# Reading a Mixed Surface: Binder Design on an Acetolactate Synthase Small Subunit

The target is the small subunit of acetolactate synthase from Eubacteriales, the regulatory partner of an enzyme that begins branched-chain amino acid synthesis. The binder is a 65-residue minibinder. All structures and binding outcomes here come from computation, not from experiment.

Target sequence: KELKPEKSVYRELIMVKVCATAEQRQGVISVADIFRAKIIDIAPESLMIELTGNQQKIDAFIGLLEGYEILELARTGIAGLGRGTEPVVRLD

Starting design: ESIIEIAIEFFRRFLDEDDDGDDEDDDDIEEFEDILEGLLEKAKGDDRLRRRVERLLRRLRRRRS

Computed backbone of the complex, before any changes:
């Protein structure tokens, strides 16, 4: 099934580990809250964050985190589905 | 100076660059609207920041097709 960009929805899951001191932690948490991301691990010198979204959302998220040291980044790859209900079998 | 102010300026620049971009589909607009609403919730305690976020929301919503 061919996906057309203007009629499709794309999503990707990423996990980001960010170096954050106690002084930096609130800033990283605030970015995660703004993007409605999930903090999946908190450590003395780092945070691990899970985010799902389209490419623009993820790019913006990573862009805001560039002021911090990103230790690791894992990505699942983009998944996409067409919008609406275009059936394989048509009813007339 | 705060992370909220940094985020507001980031999205202002991001929207400026997107003004010259190609097709915006509804999914992109919906995702950015969600993000700006989250930013608005963080800014509710500061009228100056709240007004800046509301301006960004108006810009985004004017780009609806």

The site poses a mixed chemical problem. Target residues V31, I34, F35, A60 and L64 offer oily surface, while R11, R36, R83 and K57 carry positive charge, D33 carries negative charge, and N54 and Q56 want hydrogen-bonding partners. A binder has to satisfy all of these at once. The starting design does it with two helices: helix 1 lies mostly over the oily part, and helix 2 runs past both the charged and the oily residues.

Each mutant below is compared with the baseline, meaning the best design so far. Try to guess each answer before reading the solution.

## 1. D34H and I35F

Problem: Both changes sit on helix 2. Binder D34 makes only slight contact with target R36, and I35 rests against target F35 and K57. Does D34H with I35F make the association less stable?

Solution: Yes, the prediction is a much less stable association, and the baseline stays. The model finds no pose it trusts, so no new contacts can be read. One possible reason is that phenylalanine is too bulky for the isoleucine's place, but the pair is not separated.

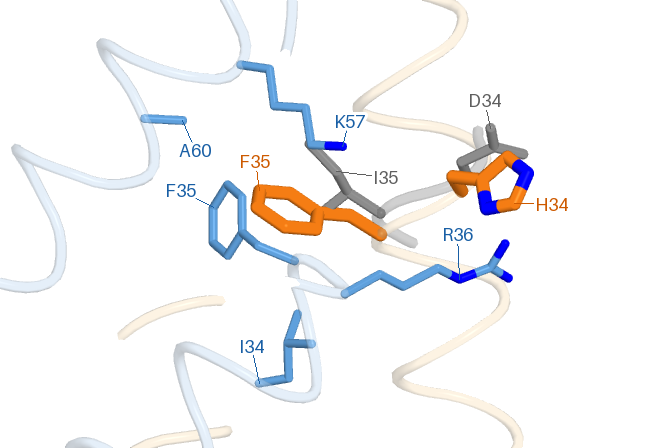
I35F and D34H laid onto the earlier design's pose, with old side chains gray, new ones orange, and target I34, F35, R36, K57 and A60 blue. Dashes in these pictures mark polar contacts in a single prediction; the description keeps to bonds found in a majority of the models.

## 2. I3W and F32R

Problem: Binder I3, on helix 1, sits against target V31. F32, on helix 2, covers target Q56. How does the I3W, F32R mutant fare against the target compared with the baseline?

Solution: It is predicted to fare far worse, and the baseline stays. Again the placement is too uncertain to show contacts. F32R swaps an aromatic ring for a positive charge, which may suit a site already rich in arginine and lysine poorly; I3W could equally be at fault.

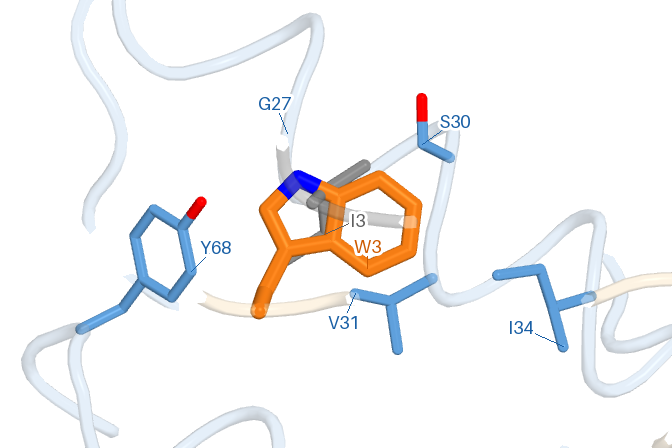
I3W, with target G27, S30, V31, I34 and Y68.

## 3. F10Y and K42Q

Problem: On helix 1, binder F10 lies against target A60, G63 and L64. On helix 2, K42 forms a salt bridge with target D33. How does F10Y with K42Q look for binding?

Solution: Promising: binding is predicted to improve, and both changes join the baseline. Y10 keeps A60 and L64 but not G63, and Q42 now rests on I34 instead of pairing with D33. Elsewhere, D27 gains a hydrogen bond to N54 while F11 leaves F35. These mixed contacts do not explain the gain, and the credit is shared.

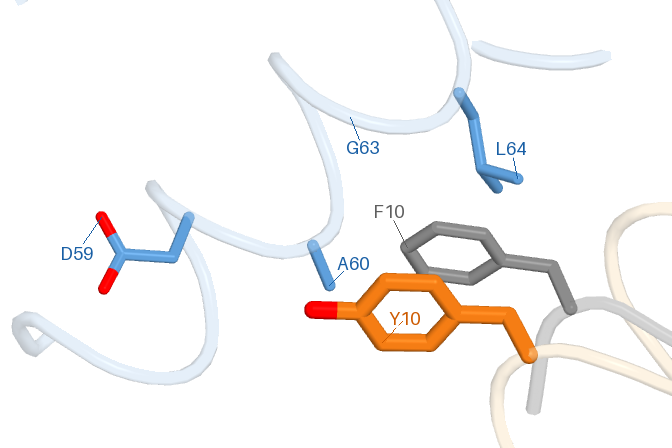
F10Y, with target D59, A60, G63 and L64.

## 4. D25S and E31I

Problem: Binder D25 lies in the loop before helix 2 and only grazes target K7 and S8. E31, on helix 2, rests against target R11. What is your best estimate: does D25S with E31I strengthen, weaken or preserve binding?

Solution: Strengthens, by this computed estimate, and both changes are carried forward. I31 now sits against N54 and K57, S25 merely grazes P5 and E6, and D34 gains contact with R36. Isoleucine probably helps by offering an oily face to the carbon chain of K57, though the changes are untested apart.

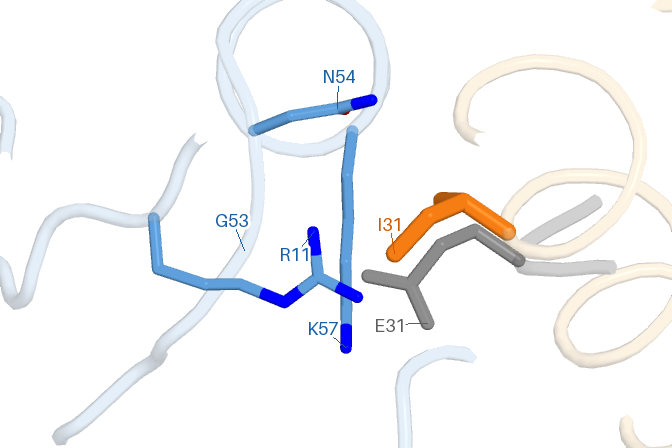
E31I, with target R11, G53, N54 and K57.

## 5. F14Y, E24M and G38N

Problem: Binder F14, on helix 1, makes slight contact with target Q56. E24, in the loop, has no lasting contact. G38, on helix 2, lies near target I34 and R36. What is the binding outcome of the three changes together?

Solution: A predicted improvement, and all three enter the baseline. Y14 hydrogen-bonds to Q56 and rests on it. The N38 side chain hydrogen-bonds to the backbone of I34, and Q42 gains a similar bond to the backbone of S30. M24 still touches nothing steadily. The likely reason is added polar side chains where partners are waiting, but no single change can claim the gain.

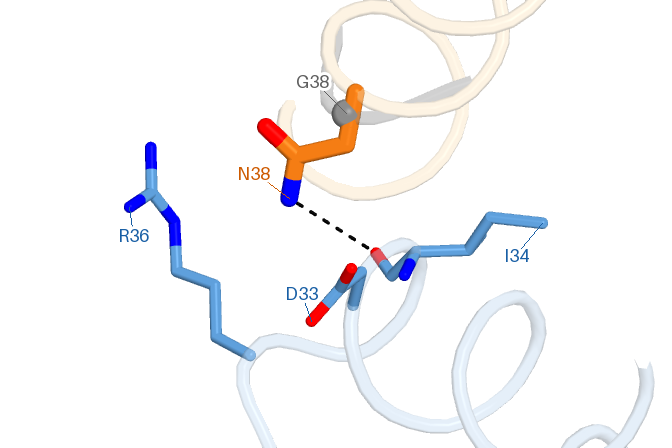
G38N, with target D33, I34 and R36.

## 6. D27Y and I31T

Problem: On helix 2, binder D27 forms salt bridges with target R11 and R83, hydrogen-bonds to N54 and touches V9. I31 sits on N54 and K57. Does D27Y with I31T make the association less stable?

Solution: Yes, much less stable by prediction, so the baseline stays. Y27 keeps V9, N54 and a hydrogen bond to R11, but has no charge to pair with the arginines, a likely cost. T31 holds its neighbors and adds a hydrogen bond to N54. I3 gains S30, while Y14, D34 and Q42 each lose a contact.

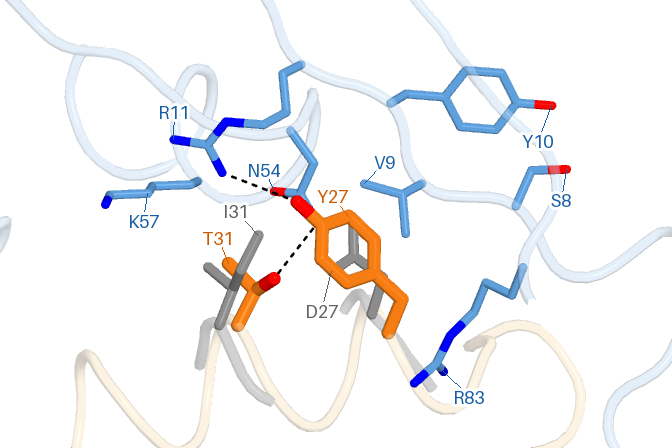
D27Y and I31T, with target S8, V9, Y10, R11, N54, K57 and R83.

## 7. Y10F and D34S

Problem: Binder Y10, on helix 1, rests on target A60 and L64. D34, on helix 2, now forms a salt bridge with target R36. How does the Y10F, D34S mutant fare against the baseline?

Solution: It is predicted to fare worse, and the baseline stays. F10 regains G63, yet S34 has no steady contact. F11 trades A60 for L64, and Y14 no longer rests on Q56. Losing the negative charge opposite R36 is a plausible cause, though Y10F may contribute.

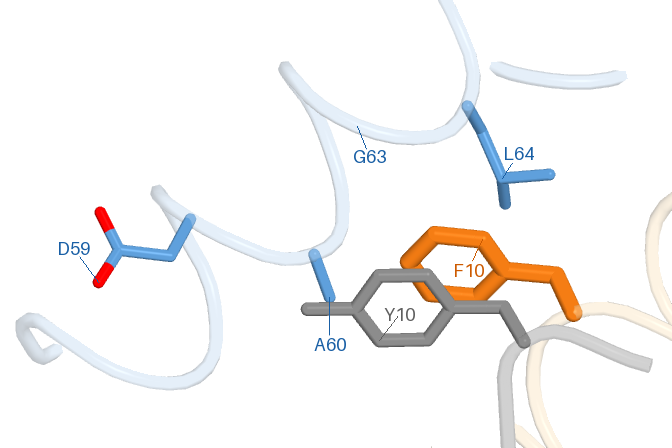
Y10F, with target D59, A60, G63 and L64.

## 8. D27R, E30H and I35L

Problem: All three changes are on helix 2. Binder D27 pairs with target R11 and R83, E30 forms a salt bridge with R83, and I35 sits on F35. How does this mutant look for binding?

Solution: Poor: binding is predicted to deteriorate badly, and the baseline stays. No reliable pose emerges. D27R puts a positive charge where the target already has two arginines, so repulsion is a reasonable inference, with the other two changes as possible accomplices.

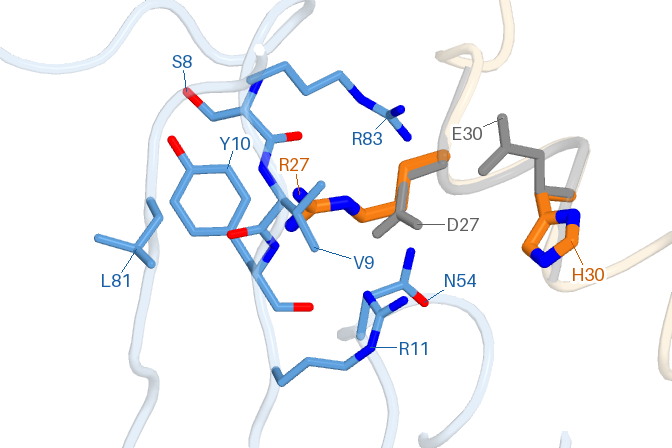
D27R and E30H laid onto the earlier design's pose, with target S8, V9, Y10, R11, N54, L81 and R83.

## 9. Y10H and D28N

Problem: Binder Y10, on helix 1, covers target A60 and L64. D28, on helix 2, hydrogen-bonds to target N54 and rests on Q56. Does Y10H with D28N strengthen, weaken or preserve binding?

Solution: Weakens, by this modelled estimate, and the baseline stays. N28 keeps both of its contacts. H10 touches G63 and L64 but leaves A60; F11 moves from A60 to F35, F32 picks up K57 and A60, and Y14 loses its hydrogen bond to Q56. Histidine's smaller, more polar ring may cover the oily patch less well, but the pair stays unresolved.

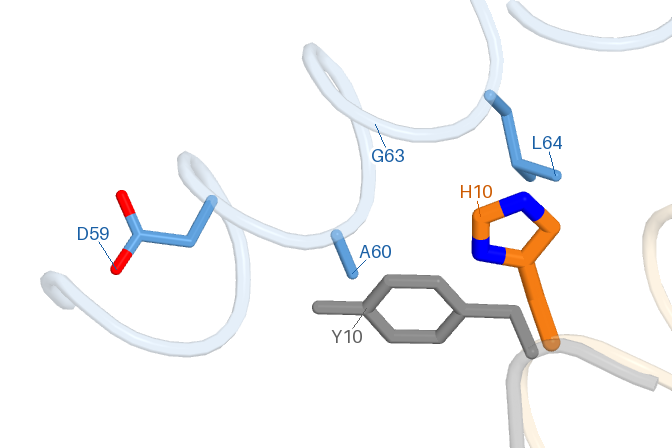
Y10H, with target D59, A60, G63 and L64.

## 10. I31E and L39Y

Problem: On helix 2, binder I31 lies on target N54 and K57, and L39 lies on target I34. What is the binding outcome of I31E with L39Y?

Solution: A large predicted reduction, and the baseline stays. The pose is not trustworthy enough to yield contacts. I31E gives up an oily side chain for a charged one, which may be part of the cost; L39Y is just as open to suspicion.

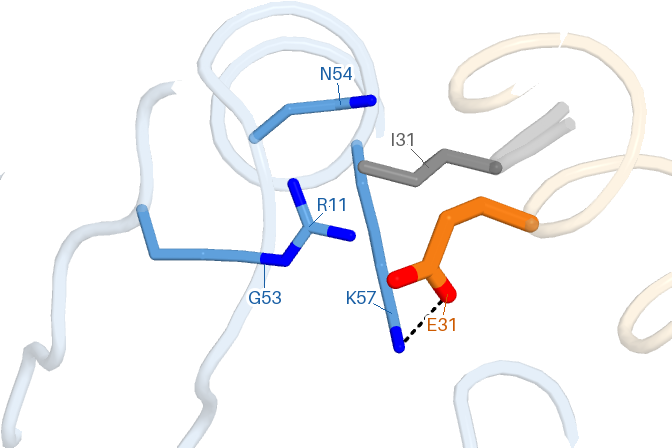
I31E, with target R11, G53, N54 and K57.

## 11. D34Y and L39I

Problem: Binder D34 pairs with target R36, and L39 rests on target I34, both from helix 2. Does D34Y with L39I make the association less stable?

Solution: Yes, much less stable by prediction, and the baseline stays. Y34 still lies against R36 but cannot form the salt bridge, which probably matters. I39 keeps I34, while Q42 loses both I34 and its bond to the S30 backbone.

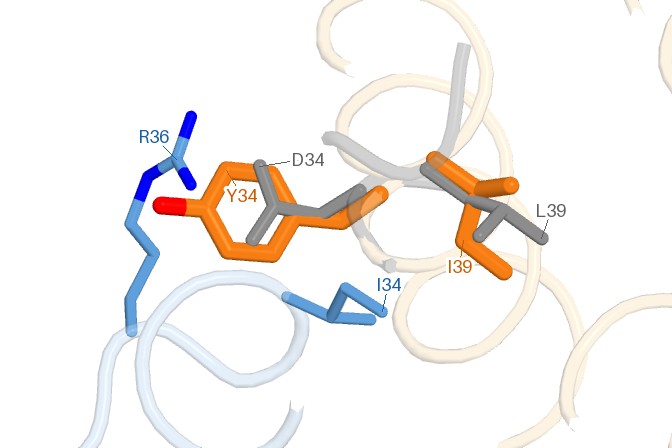
D34Y and L39I, with target I34 and R36.

## 12. L39E and Q42N

Problem: Binder L39 sits on target I34. Nearby on helix 2, the Q42 side chain hydrogen-bonds to the backbone of target S30 and also touches I34. How does the L39E, Q42N mutant fare against the baseline?

Solution: It is expected to fare far worse, and the baseline stays. No dependable pose remains to inspect. Glutamate's charge is a poor match for oily I34, a likely reason, though the shorter Q42N side chain may add to the loss.

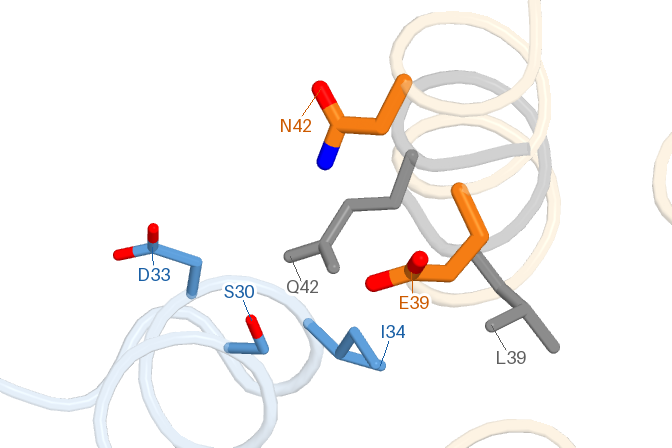
Q42N and L39E laid onto the earlier design's pose, with target S30, D33 and I34.

## 13. F32V and L39I

Problem: On helix 2, binder F32 covers target Q56 and L39 covers target I34. How does F32V with L39I look for binding?

Solution: Poor: binding is predicted to weaken, and the baseline stays. V32 only grazes Q56, while I39 keeps I34. I3 gains G27 and S30, and I4 gains I34, but D28 loses Q56, D34 loses its packing on R36, and Q42 loses the S30 backbone. Valine is probably too small to replace the ring, with L39I not ruled out.

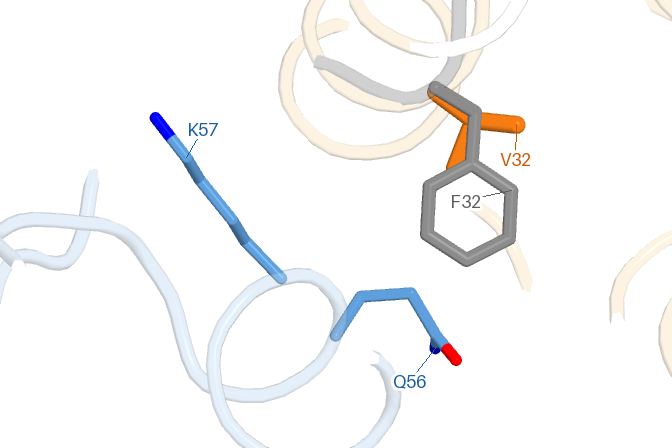
F32V, with target Q56 and K57.

## 14. I3V, E37L and R50T

Problem: Binder I3, on helix 1, rests on target V31. E37, on helix 2, and R50, on helix 3, have no steady target contact. Do these changes strengthen, weaken or preserve binding?

Solution: Preserve it, by this computed estimate; the baseline stays as it is. V3 touches G27, S30 and V31, while Q42 loses S30 and I34. Valine and isoleucine are both small and oily, which may be why the swap is tolerated.

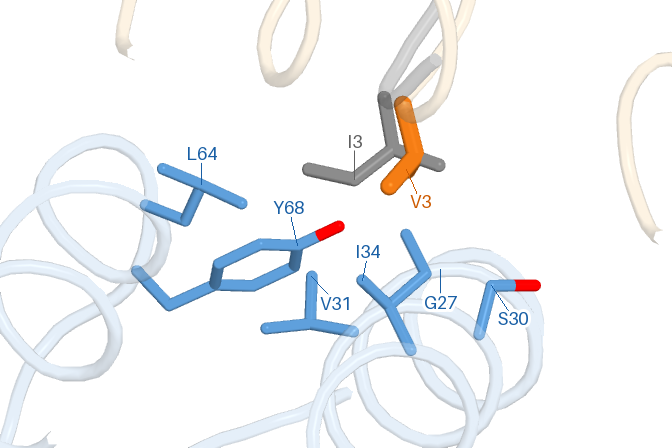
I3V, with target G27, S30, V31, I34, L64 and Y68.

## 15. F11W, D20G and S65Q

Problem: Binder F11, on helix 1, lies against target A60. D20 and S65 sit in loops without steady target contact. What is the binding outcome of this mutant?

Solution: A large predicted reduction, and the baseline stays. W11 keeps A60 and even gains F35, while G20 and Q65 touch nothing steadily. Y14 loses its packing on Q56, and Q42 its bond to the S30 backbone. Tryptophan's extra bulk may disturb the fit, but the contacts do not account for so large a drop.

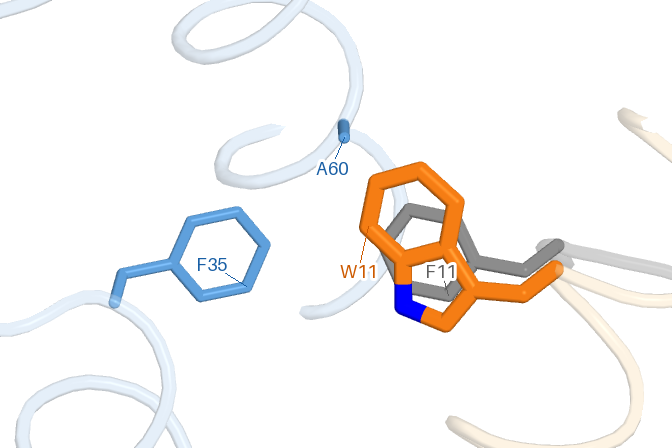
F11W, with target F35 and A60.

## 16. I31T and Q42K

Problem: On helix 2, binder I31 sits on target N54 and K57, while Q42 bonds to the S30 backbone and touches I34. Does I31T with Q42K make the association less stable?

Solution: No, stability is predicted to be about the same, and the baseline stays. T31 keeps its neighbors and hydrogen-bonds to N54. K42 touches I34 and forms a salt bridge with D33. I3 gains G27 and S30, while D34 loses its packing on R36. The new polar contacts plausibly offset what is lost.

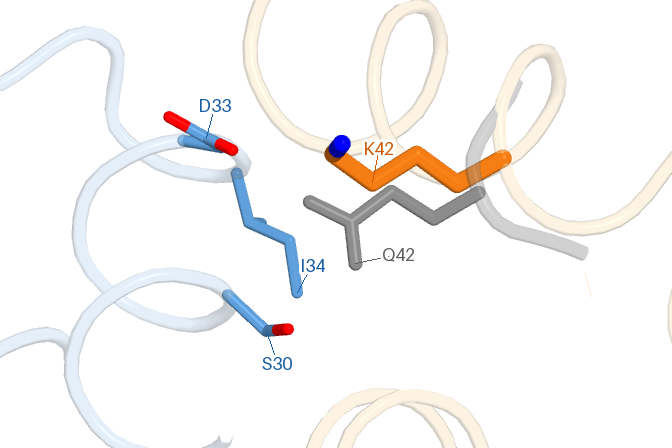
Q42K, with target S30, D33 and I34.

## 17. Y10R and E30L

Problem: Binder Y10, on helix 1, covers target A60 and L64. E30, on helix 2, forms a salt bridge with target R83. How does the Y10R, E30L mutant fare against the baseline?

Solution: It is predicted to fare worse, and the baseline stays. R10 finds a salt bridge with E66 and a hydrogen bond to the G63 backbone, but L30 has no steady contact. F11 leaves A60, and D27 loses V9 and its salt bridge with R83. Fewer charge pairs at R83 may explain the loss, though Y10R is not cleared.

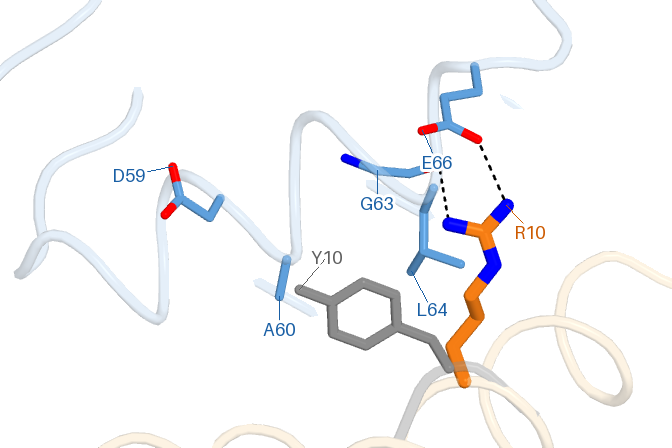
Y10R, with target D59, A60, G63, L64 and E66.

## 18. A7S, I35M and L39F

Problem: Binder A7, on helix 1, touches target L64. On helix 2, I35 touches F35 and L39 touches I34. How does this mutant look for binding?

Solution: Poor: a steep loss is predicted, and the baseline stays. The model commits to no pose, so contacts offer no explanation. Altering three oily contacts together may spoil the fit, but which change matters most is unknown.

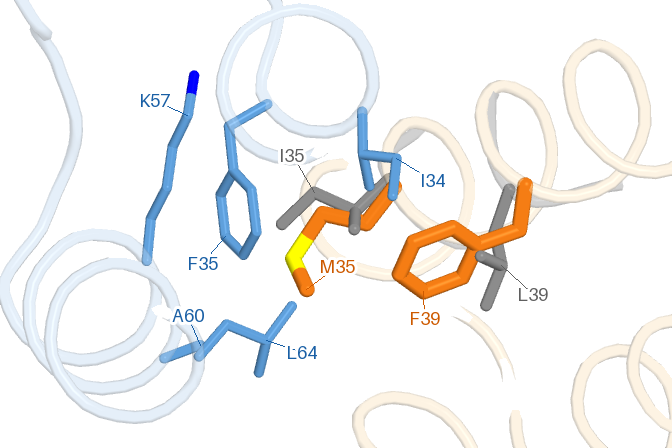
I35M and L39F laid onto the earlier design's pose, with target I34, F35, K57, A60 and L64.

## 19. Y14N and D27I

Problem: Binder Y14, on helix 1, hydrogen-bonds to target Q56. D27, on helix 2, pairs with target R11 and R83 and bonds to N54. Does Y14N with D27I strengthen, weaken or preserve binding?

Solution: Weakens it greatly, by this predicted estimate, and the baseline stays. N14 has no steady contact, and I27 merely grazes S8 and R83. Y10 gains G63 and F32 gains A60, but F11 loses A60, E30 loses R83, and D34 loses its packing on R36. Isoleucine cannot pair with arginine, a likely part of the damage.

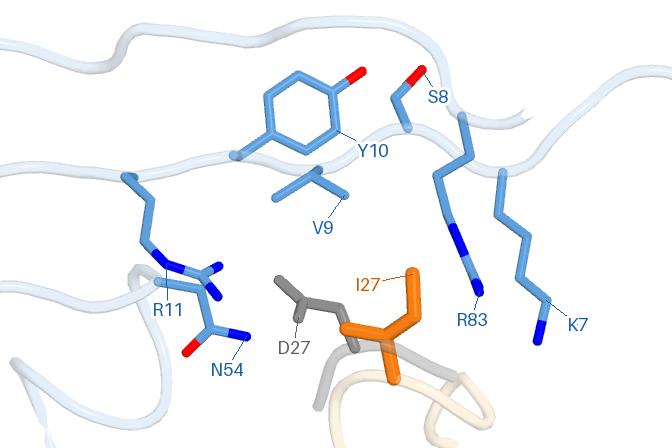
D27I, with target K7, S8, V9, Y10, R11, N54 and R83.

## The design that remains

The overall best is the mutant from problem 5. It carries F10Y, F14Y, E24M, D25S, E31I, G38N and K42Q, and is predicted to bind far better than the starting design.

Final design: ESIIEIAIEYFRRYLDEDDDGDDMSDDDIEIFEDILENLLEQAKGDDRLRRRVERLLRRLRRRRS

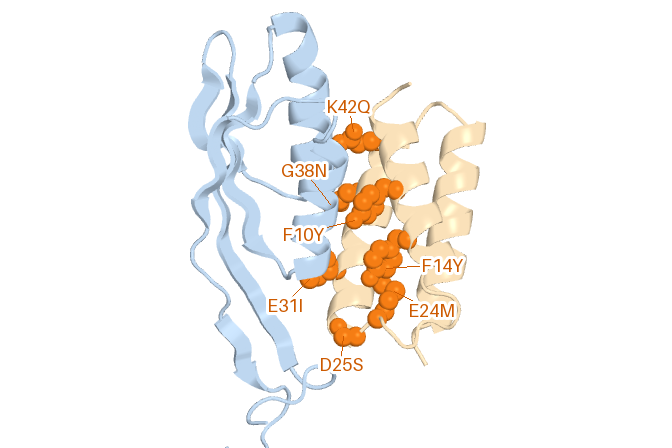
The whole final complex, target pale blue and binder pale orange, with side chains that differ from the start as orange spheres.

## What this target wants from a binder

The predictions favor negative charge facing the target's arginines. Aspartate at binder position 27, opposite R11 and R83, is the clearest case: tyrosine, arginine and isoleucine all come with large losses. Aspartate at 34, opposite R36, and glutamate at 30, opposite R83, follow the same pattern. Every replacement there was tested with other changes, so some doubt remains.

They also favor well-fitted oily side chains: leucine at 39 against I34, isoleucine at 35 against F35, and phenylalanine at 11 and 32. No replacement tried at these positions helps, even isoleucine for leucine at 39, though none was tested alone. Alanine at 7 also belongs to this surface, on thinner evidence. Position 3 accepts isoleucine or valine, while tryptophan there appears only in a failing pair.

Tyrosine at 10 is the best choice seen, since phenylalanine, histidine and arginine all accompany losses. Tyrosine at 14 and asparagine at 38 supply useful polar contacts to Q56 and the I34 backbone. Position 31 is more forgiving: isoleucine accompanies a gain, and threonine holds steady in one pair. Position 42 works with glutamine or, in that same pair, lysine.

What the predictions advise against is positive charge near R11 and R83, lost acids opposite arginines, and charge or extra bulk pressed onto the oily surface. A new contact is not enough by itself: several mutants gain contacts and are still predicted to bind worse.